# Reading a nanobody interface on a DUF433 protein

The surface this nanobody covers is mostly helical, with a few loop residues alongside, and mixes positively charged side chains with nonpolar and aromatic ones. It belongs to the target, a bacterial DUF433 domain-containing protein. Every structure and binding outcome here is a computational prediction, not an assay result.

Target sequence: MDHSTSKELMRRITHSPGKMAGRPTIRGLRFPVADVLELLASGMSTEHILIQHPLLEREDITAALFYAALVMKGKDY

Starting nanobody: DVQLVESGGGLVQPGGSLRLSCAYSGSIRYLLFVDWYRQAPGKERELVAGIDAFGLYGADSTNYADSVKGRFTISRDSAKNTVYLQMNSLKPEDTAVYYCNATILSNDRLSEYWGQGTQVTVSS

Computed backbone of the complex, before any changes:
Amino acid sequence: MDHSTSKELMRRITHSPGKMAGRPTIRGLRFPVADVLELLASGMSTEHILIQHPLLEREDITAALFYAALVMKGKDY
Amino acid sequence: DVQLVESGGGLVQPGGSLRLSCAYSGSIRYLLFVDWYRQAPGKERELVAGIDAFGLYGADSTNYADSVKGRFTISRDSAKNTVYLQMNSLKPEDTAVYYCNATILSNDRLSEYWGQGTQVTVSS
């Protein structure tokens, strides 16, 4: 993934103090990153998720995964 | 709580070299991207060079605007919390204010930060 594409993906992750308990959300929507991850974990395909959640975009799902990987990579070992 | 401080700008003759520094400090859990932008008078700010300091598969990756490829090199010294832009074979067209932009994970928040800019002038 090229650098400018990665940077644009990360801009999809939003943080609003005092909303959603400060959890990261998708593009300012009331849609937490964690909910995207739960949909994927339940076995839903990307296409099925996008059909059932028309406010989401394909890049939002990629951004959620990348953000989660970033957070896990930053944990202590 | 995160600060970026640029330095290293100045006046130089065509063909000369300068090295810009972007020192970052504060509560930083992870540095993701550091980019150098420039803005010449009357022009839009443009990306010059970028470094992806968060590599899922390896070391830092870099990218450059076509106008600076082969002349400019971006690098990082994590021990000094500094990103450098080495600018060689400078041309009058490189005259601009150069800005450092960083994307940083701090306290589980992704945020972008900008420095104040440093002037580079290439003139005989």

Numbering is sequential along each chain, not by an antibody scheme. Mutations are always the binder's, and target residues are identified as such. Each candidate is compared with the parent sequence, the best design so far, which stays in place unless a candidate improves on it.

At the start, the binder's CDR1 and CDR2 loops reach both the helix carrying target His3 and Lys7 and the one carrying target Phe66 and Leu70. CDR3 extends to target Ile13 and His15.

## p.Phe54Leu and p.Leu110Ile

Q: What happens when CDR2 loses a ring and a CDR3 leucine becomes its isomer?

A: The pair is predicted to be harmless, with no gain. Leu54 keeps target Leu70 but loses Phe66 and Lys73. Ile110 keeps target Met10 and Tyr67 but loses Ile13 and a backbone hydrogen bond to His15. Binder Asp108 now bonds to that histidine, perhaps compensating.

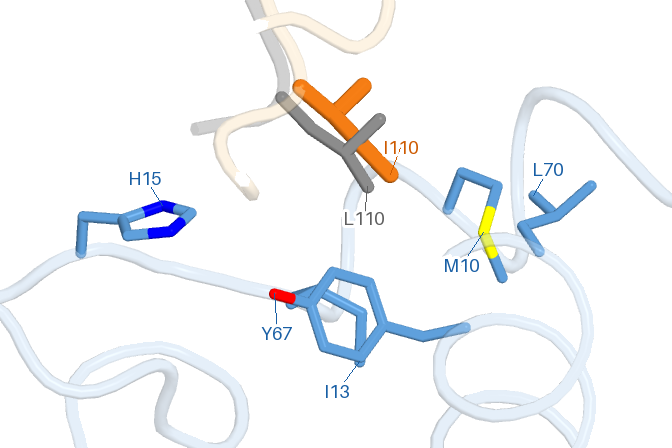
p.Leu110Ile near target Met10, Ile13 and Tyr67, with the old side chain gray, the new one orange and target residues blue. Dashes in these pictures mark polar contacts in a single prediction; a bond that most other predictions lack is treated as absent in the text.

## p.Asp35Asn, p.Leu56Tyr, p.Arg109Tyr and p.Glu112Arg

Q: How does the binder respond to added tyrosines and altered charges?

A: Predicted binding is weaker, and no reliable pose emerges. In the parent sequence, Asp35 and Glu112 form salt bridges with target Lys7 and Arg11. Neutralizing one acid and reversing the other plausibly hurts, though the tyrosines also disturb contacts with target Phe66 and His15.

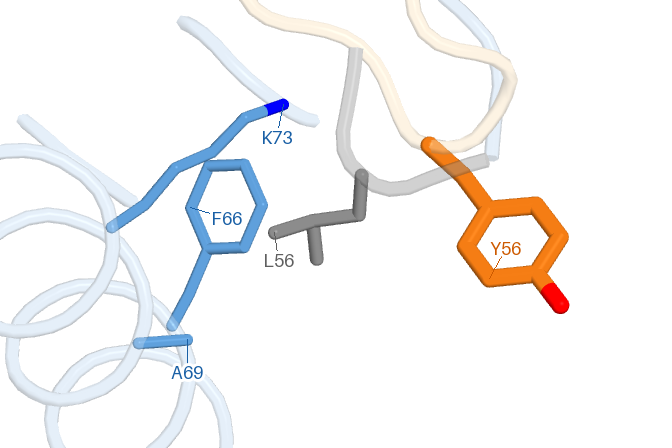
p.Leu56Tyr, overlaid on the parent's pose, near target Phe66, Ala69 and Lys73.

## p.Asp35His, p.Gly50Ala and p.Leu110Val

Q: What comes of one mutation in each CDR?

A: The set is expected to hurt. The binder's placement becomes uncertain, so only the old contacts offer clues. Histidine lacks the negative charge that Asp35 presents to target Lys7, alanine adds bulk near target His3, and valine shortens the side chain against target Met10.

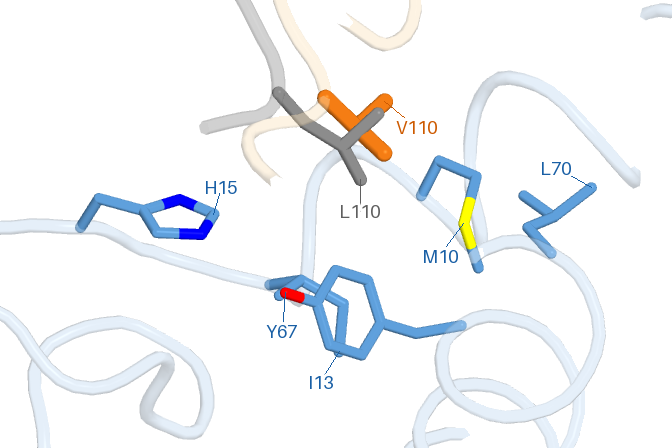
p.Leu110Val near target Met10, Ile13 and Tyr67.

## p.Leu32Asp, p.Asp35Ser and p.Glu112Ser

Q: What if two acids become serines while CDR1 gains an acid elsewhere?

A: This candidate is a poorer predicted binder, with no dependable pose. Serines cannot keep the salt bridges to target Lys7 and Arg11. Aspartate also puts charge where Leu32 rests on target Leu70, a likely mismatch.

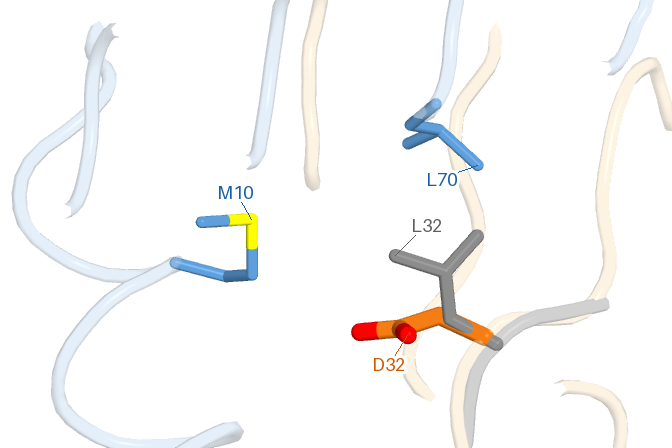
p.Leu32Asp, overlaid on the parent's pose, near target Met10 and Leu70.

## p.Leu32Asn, p.Phe33Val and p.Leu56Trp

Q: What follows from reshaping nonpolar side chains in CDR1 and CDR2?

A: The mutations are expected to reduce affinity, and the model cannot settle on a placement. Phe33 lies across target His3, Ser6, Lys7 and Met10, a span that valine probably cannot cover. A polar residue beside target Leu70 and a bulkier one beside Phe66 may also contribute.

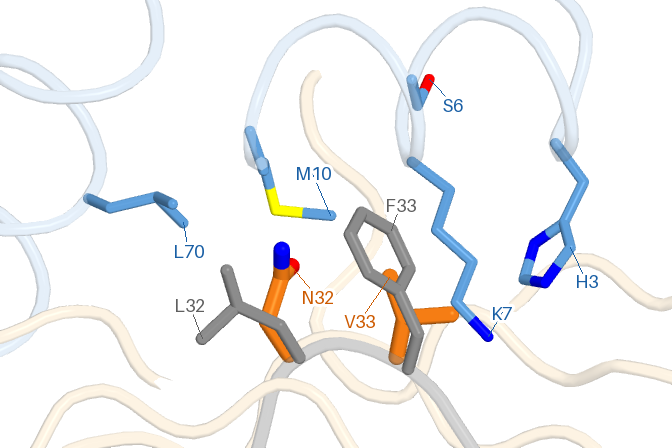
p.Phe33Val and p.Leu32Asn near target His3, Met10 and Leu70.

## p.Tyr30Arg, p.Asp108Gly and p.Leu110Ile

Q: How does a CDR1 arginine fare alongside two CDR3 mutations?

A: The combination is predicted to be helpful and becomes the parent sequence. Arg30 trades tyrosine's packing for a hydrogen bond to the backbone of target Leu70, despite the like charge of Lys73 nearby. Gly108 keeps a backbone bond to target Tyr67 and adds the His15 bond that position 110 gives up, perhaps aided by glycine's flexibility. Ile110 retains leucine's packing partners.

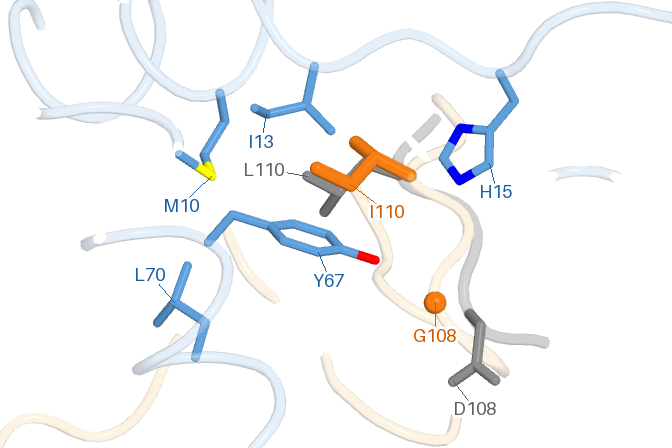
p.Leu110Ile and p.Asp108Gly near target Ile13, His15 and Tyr67.

## p.Gly55Phe, p.Asn101Asp and p.Ile110Phe

Q: What do two phenylalanines and a CDR3 acid bring?

A: Together they are predicted to be harmful. Phe55 only grazes target Lys73, to which glycine's backbone was bonded. Asp101 loses asparagine's bond to target Lys7, and Phe110 misses target Ile13. The Arg30 hydrogen bond and Glu112 salt bridge also vanish, suggesting a wider shift in fit.

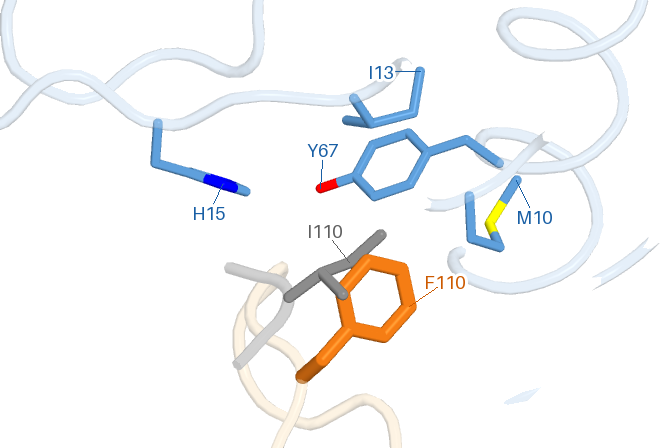
p.Ile110Phe near target Met10, Ile13 and Tyr67.

## p.Asp52Glu, p.Phe54Tyr, p.Thr103Ile and p.Ile110Val

Q: What is the effect of modest adjustments across CDR2 and CDR3?

A: They are expected to enhance affinity, and all are carried forward. Ile103 packs against target Lys7, which threonine hardly reached, and the binder's framework Tyr37 gains a hydrogen bond to that lysine. Enclosing lysine's long side chain may explain the gain. Glu52 still bonds to target His3, Tyr54 still covers Phe66 and Leu70, and Val110 keeps Ile13 and Tyr67 while losing Met10.

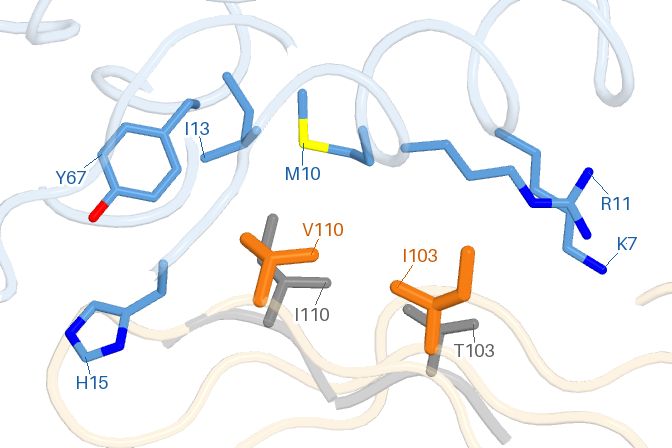
p.Ile110Val and p.Thr103Ile near target Lys7, Ile13 and Tyr67.

## p.Leu32Val, p.Ile51Pro, p.Gly55Ser and p.Val110Tyr

Q: How does the binder take a CDR2 proline with mutations in every CDR?

A: Predicted binding is much weaker, with no trustworthy pose. Tyrosine may be too large for the spot at target Ile13 and Tyr67, and Val32 too short for target Leu70. Pro51 and Ser55 could also distort CDR2, whose backbone bonds to target Lys73.

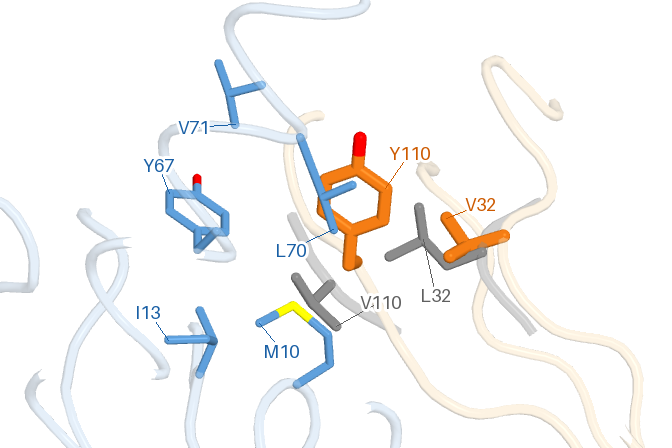
p.Val110Tyr and p.Leu32Val, overlaid on the parent's pose, near target Ile13, Tyr67 and Leu70.

## p.Gly55Glu, p.Leu56Ile, p.Asn101Asp and p.Arg109Lys

Q: What happens when two new acids accompany two conservative swaps?

A: Predicted binding is about the same, so the parent sequence stays. Glu55 forms a salt bridge with target Lys73, and Asp101 with Lys7 and Arg11. Ile56 shifts from target Phe66 and Ala69 to Lys73, while Lys109 stays on His15. The new bridges largely replace existing hydrogen bonds, which may limit their value.

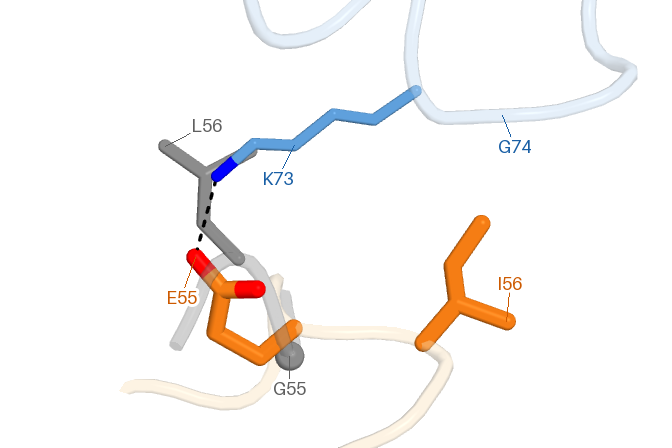
p.Leu56Ile and p.Gly55Glu near target Lys73 and Gly74, with the parent overlaid on the new pose.

## p.Phe33Tyr, p.Asp35Ile and p.Tyr54Trp

Q: What results from enlarging two aromatic side chains and replacing a CDR1 acid?

A: The set is expected to hurt badly, leaving the pose unresolved. Isoleucine can neither hydrogen-bond to target His3 nor pair with the charge of Lys7, as Asp35 does. The larger aromatics might also crowd target Ser6 and Leu70.

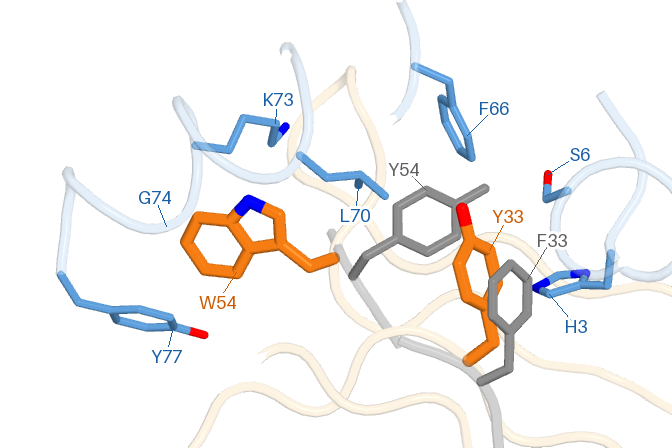
p.Phe33Tyr and p.Tyr54Trp near target His3, Ser6, Phe66 and Leu70.

## p.Phe33Ile, p.Ile51Val and p.Leu56Val

Q: How do smaller, branched side chains fare in CDR1 and CDR2?

A: They make a far poorer predicted binder that finds no convincing placement. Ile51 scarcely meets target His3, and Leu56 rests on target Phe66 and Ala69. Suspicion falls mainly on Phe33, whose flat ring covers the stretch from target His3 to Met10 in a way isoleucine probably cannot.

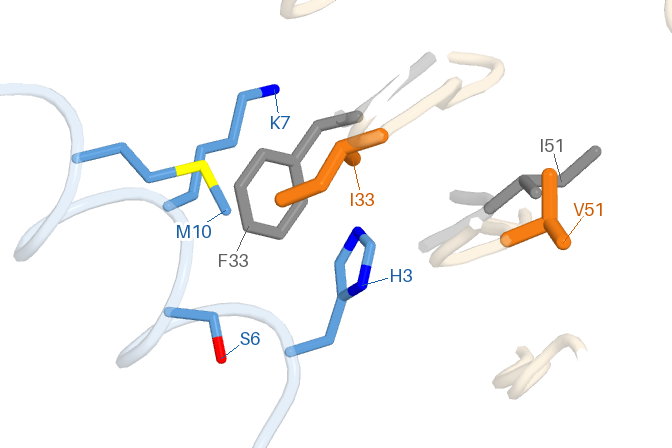
p.Phe33Ile and p.Ile51Val near target His3, Ser6, Lys7 and Met10.

## p.Phe33Val, p.Leu56Ile and p.Arg109Leu

Q: What if each CDR receives an aliphatic replacement?

A: This is expected to reduce affinity sharply, and no reliable pose remains. Ile56 was tolerated in an earlier candidate, which points toward the lost Phe33 ring or the replacement of Arg109 against target His15.

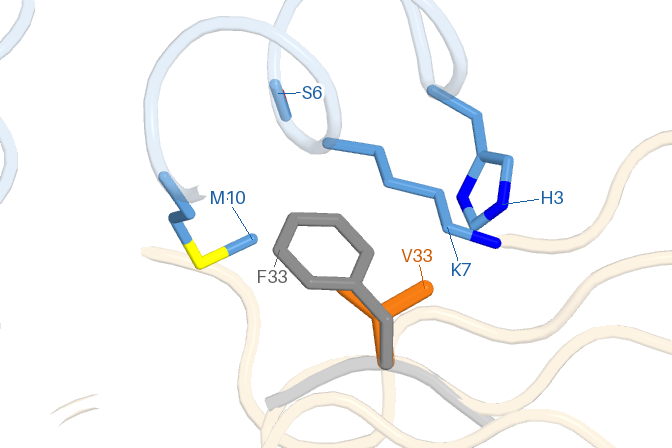
p.Phe33Val near target His3, Ser6, Lys7 and Met10.

## p.Arg29Ser and p.Leu56Pro

Q: What do a CDR1 serine and a CDR2 proline do together?

A: The pair is expected to help and joins the parent sequence. The contacts do not explain why. Position 29 has no lasting target contact either way, Pro56 gives up target Phe66 and Ala69, and binder Gly55 loses its bond to target Lys73. A more favorable loop shape is one possibility.

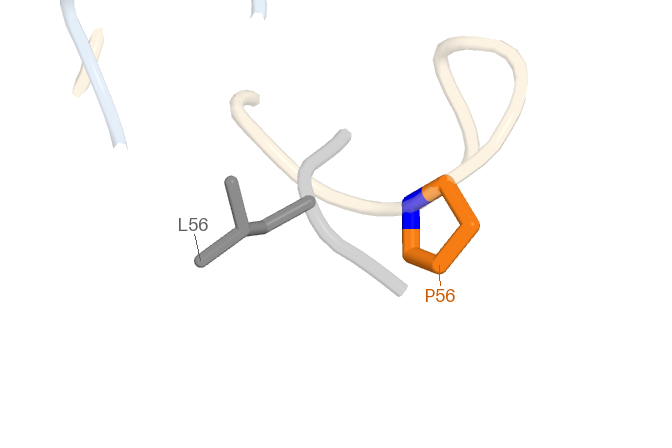
p.Leu56Pro, with the parent overlaid on the new pose and no target residue close enough to draw.

## p.Phe33Thr and p.Asp35His

Q: What comes of mutating two nearby CDR1 positions?

A: The pair is predicted to be very harmful, and the binding pose becomes uncertain. Both original residues engage target His3 and Lys7, so this patch presumably loses its aromatic cover and its charge partner at once.

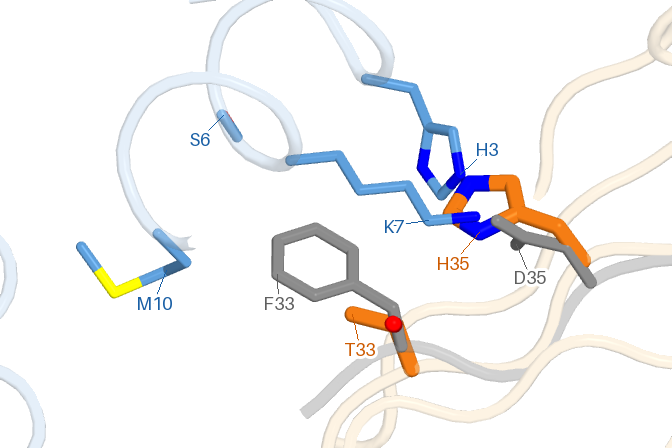
p.Phe33Thr and p.Asp35His, overlaid on the parent's pose, near target His3, Lys7 and Met10.

## p.Gly108Met and p.Val110Thr

Q: How does CDR3 respond to a methionine and a threonine?

A: Predicted binding is far weaker. Met108 adds packing on target Val71 and a backbone bond to His15. Thr110, however, keeps only target Tyr67, losing the Met10 and Ile13 contacts that valine makes in the current parent sequence. A hydroxyl probably suits this nonpolar spot poorly, although losing glycine may matter too.

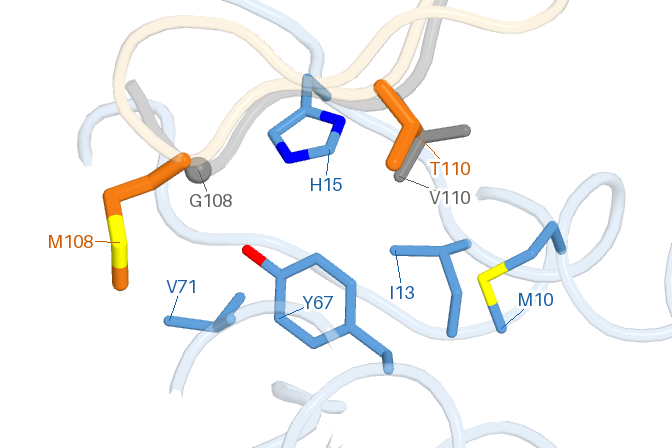
p.Val110Thr and p.Gly108Met near target Met10, Ile13, Tyr67 and Val71.

## p.Phe33Asn, p.Glu52Leu and p.Asn101Trp

Q: What if polar and nonpolar character is exchanged at a position in each CDR?

A: The candidate is a much poorer predicted binder, without a credible pose. Besides removing the Phe33 ring, it replaces the side chains that hydrogen-bond to target His3 (Glu52) and Lys7 (Asn101). Any of these losses could be responsible.

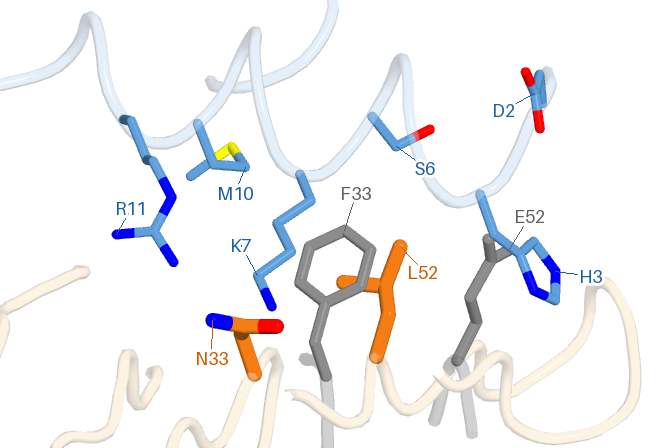
p.Phe33Asn and p.Glu52Leu near target His3, Lys7 and Met10.

## p.Val34Ala, p.Tyr57Gly and p.Asn107Gly

Q: What follows from trimming a side chain in each CDR?

A: The trimming is predicted to be harmless but no improvement, so it is not kept. None of these positions holds a stable contact with the target before or after. Binder Gly108 gains a backbone bond to target His15, without evident benefit.

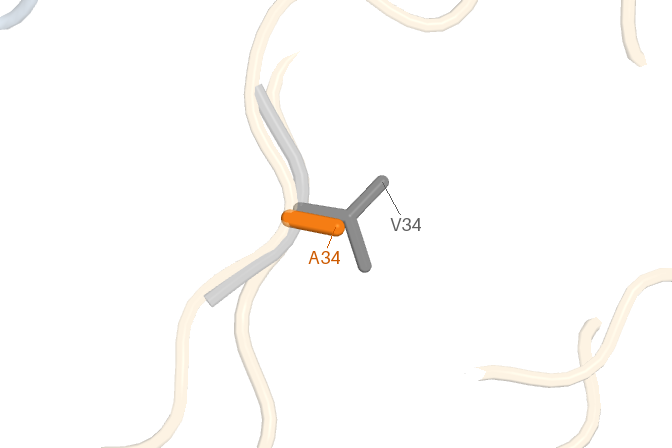
p.Val34Ala, with no target residue close enough to draw.

## p.Val34Ala, p.Tyr57Gly and p.Ile104Thr

Q: What if the same CDR1 and CDR2 mutations accompany a CDR3 threonine?

A: This version is expected to enhance affinity and is kept. The difference from the previous candidate lies in gaining Thr104 and retaining Asn107. No mutated position steadily touches the target, and binder Arg30 loses a contact with target Gly74, so the contacts leave the gain unexplained.

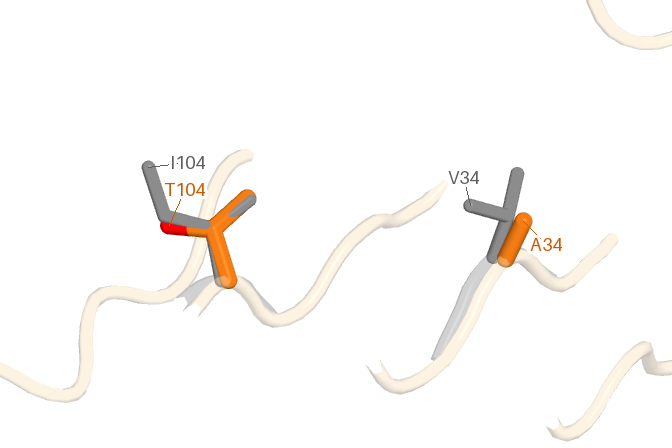
p.Val34Ala and p.Ile104Thr, with no target residue close enough to draw.

## What this target wants from a binder

That last candidate is the best overall. It is a far better predicted binder than the starting nanobody, though its modelled interface is only moderately certain.

Final nanobody: DVQLVESGGGLVQPGGSLRLSCAYSGSISRLLFADWYRQAPGKERELVAGIEAYGPGGADSTNYADSVKGRFTISRDSAKNTVYLQMNSLKPEDTAVYYCNAITLSNGRVSEYWGQGTQVTVSS

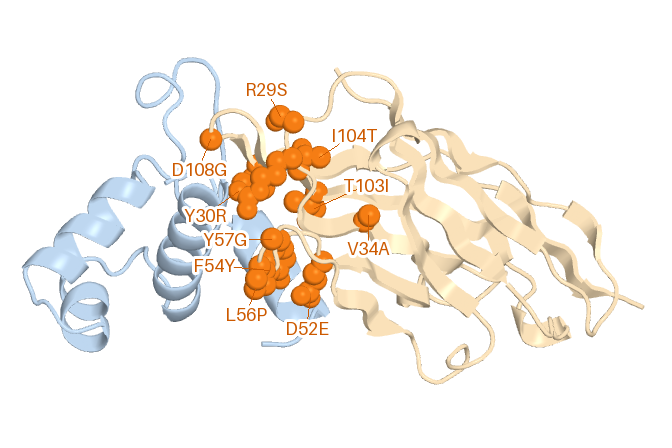
The final complex, with the target pale blue, the binder pale orange and side chains that differ from the start as orange spheres.

Around target His3 and Lys7, the predictions favor keeping the binder's Phe33 ring and Asp35 charge. Every candidate that changes either has weaker predicted binding, although neither is ever mutated alone. Binder Tyr37, Glu52, Asn63 and Asn101 supply hydrogen bonds here, Ile103 packs on the lysine, and Glu112 pairs with target Arg11.

At target Met10, Ile13 and Tyr67, the predictions favor a compact aliphatic residue at binder position 110, beside a backbone hydrogen bond from Gly108. Around target Phe66 and Leu70, they favor nonpolar cover from binder Leu32, Tyr54 and Leu105, with Arg30 bonding to the target backbone.

The predictions argue against replacing Phe33 or Asp35, and against aromatic or polar residues at 110. Combinations that make position 32 polar or remove the acid at 112 also fare poorly. Extra salt bridges bring no assured predicted gain, while loop positions with little or no target contact are worth exploring.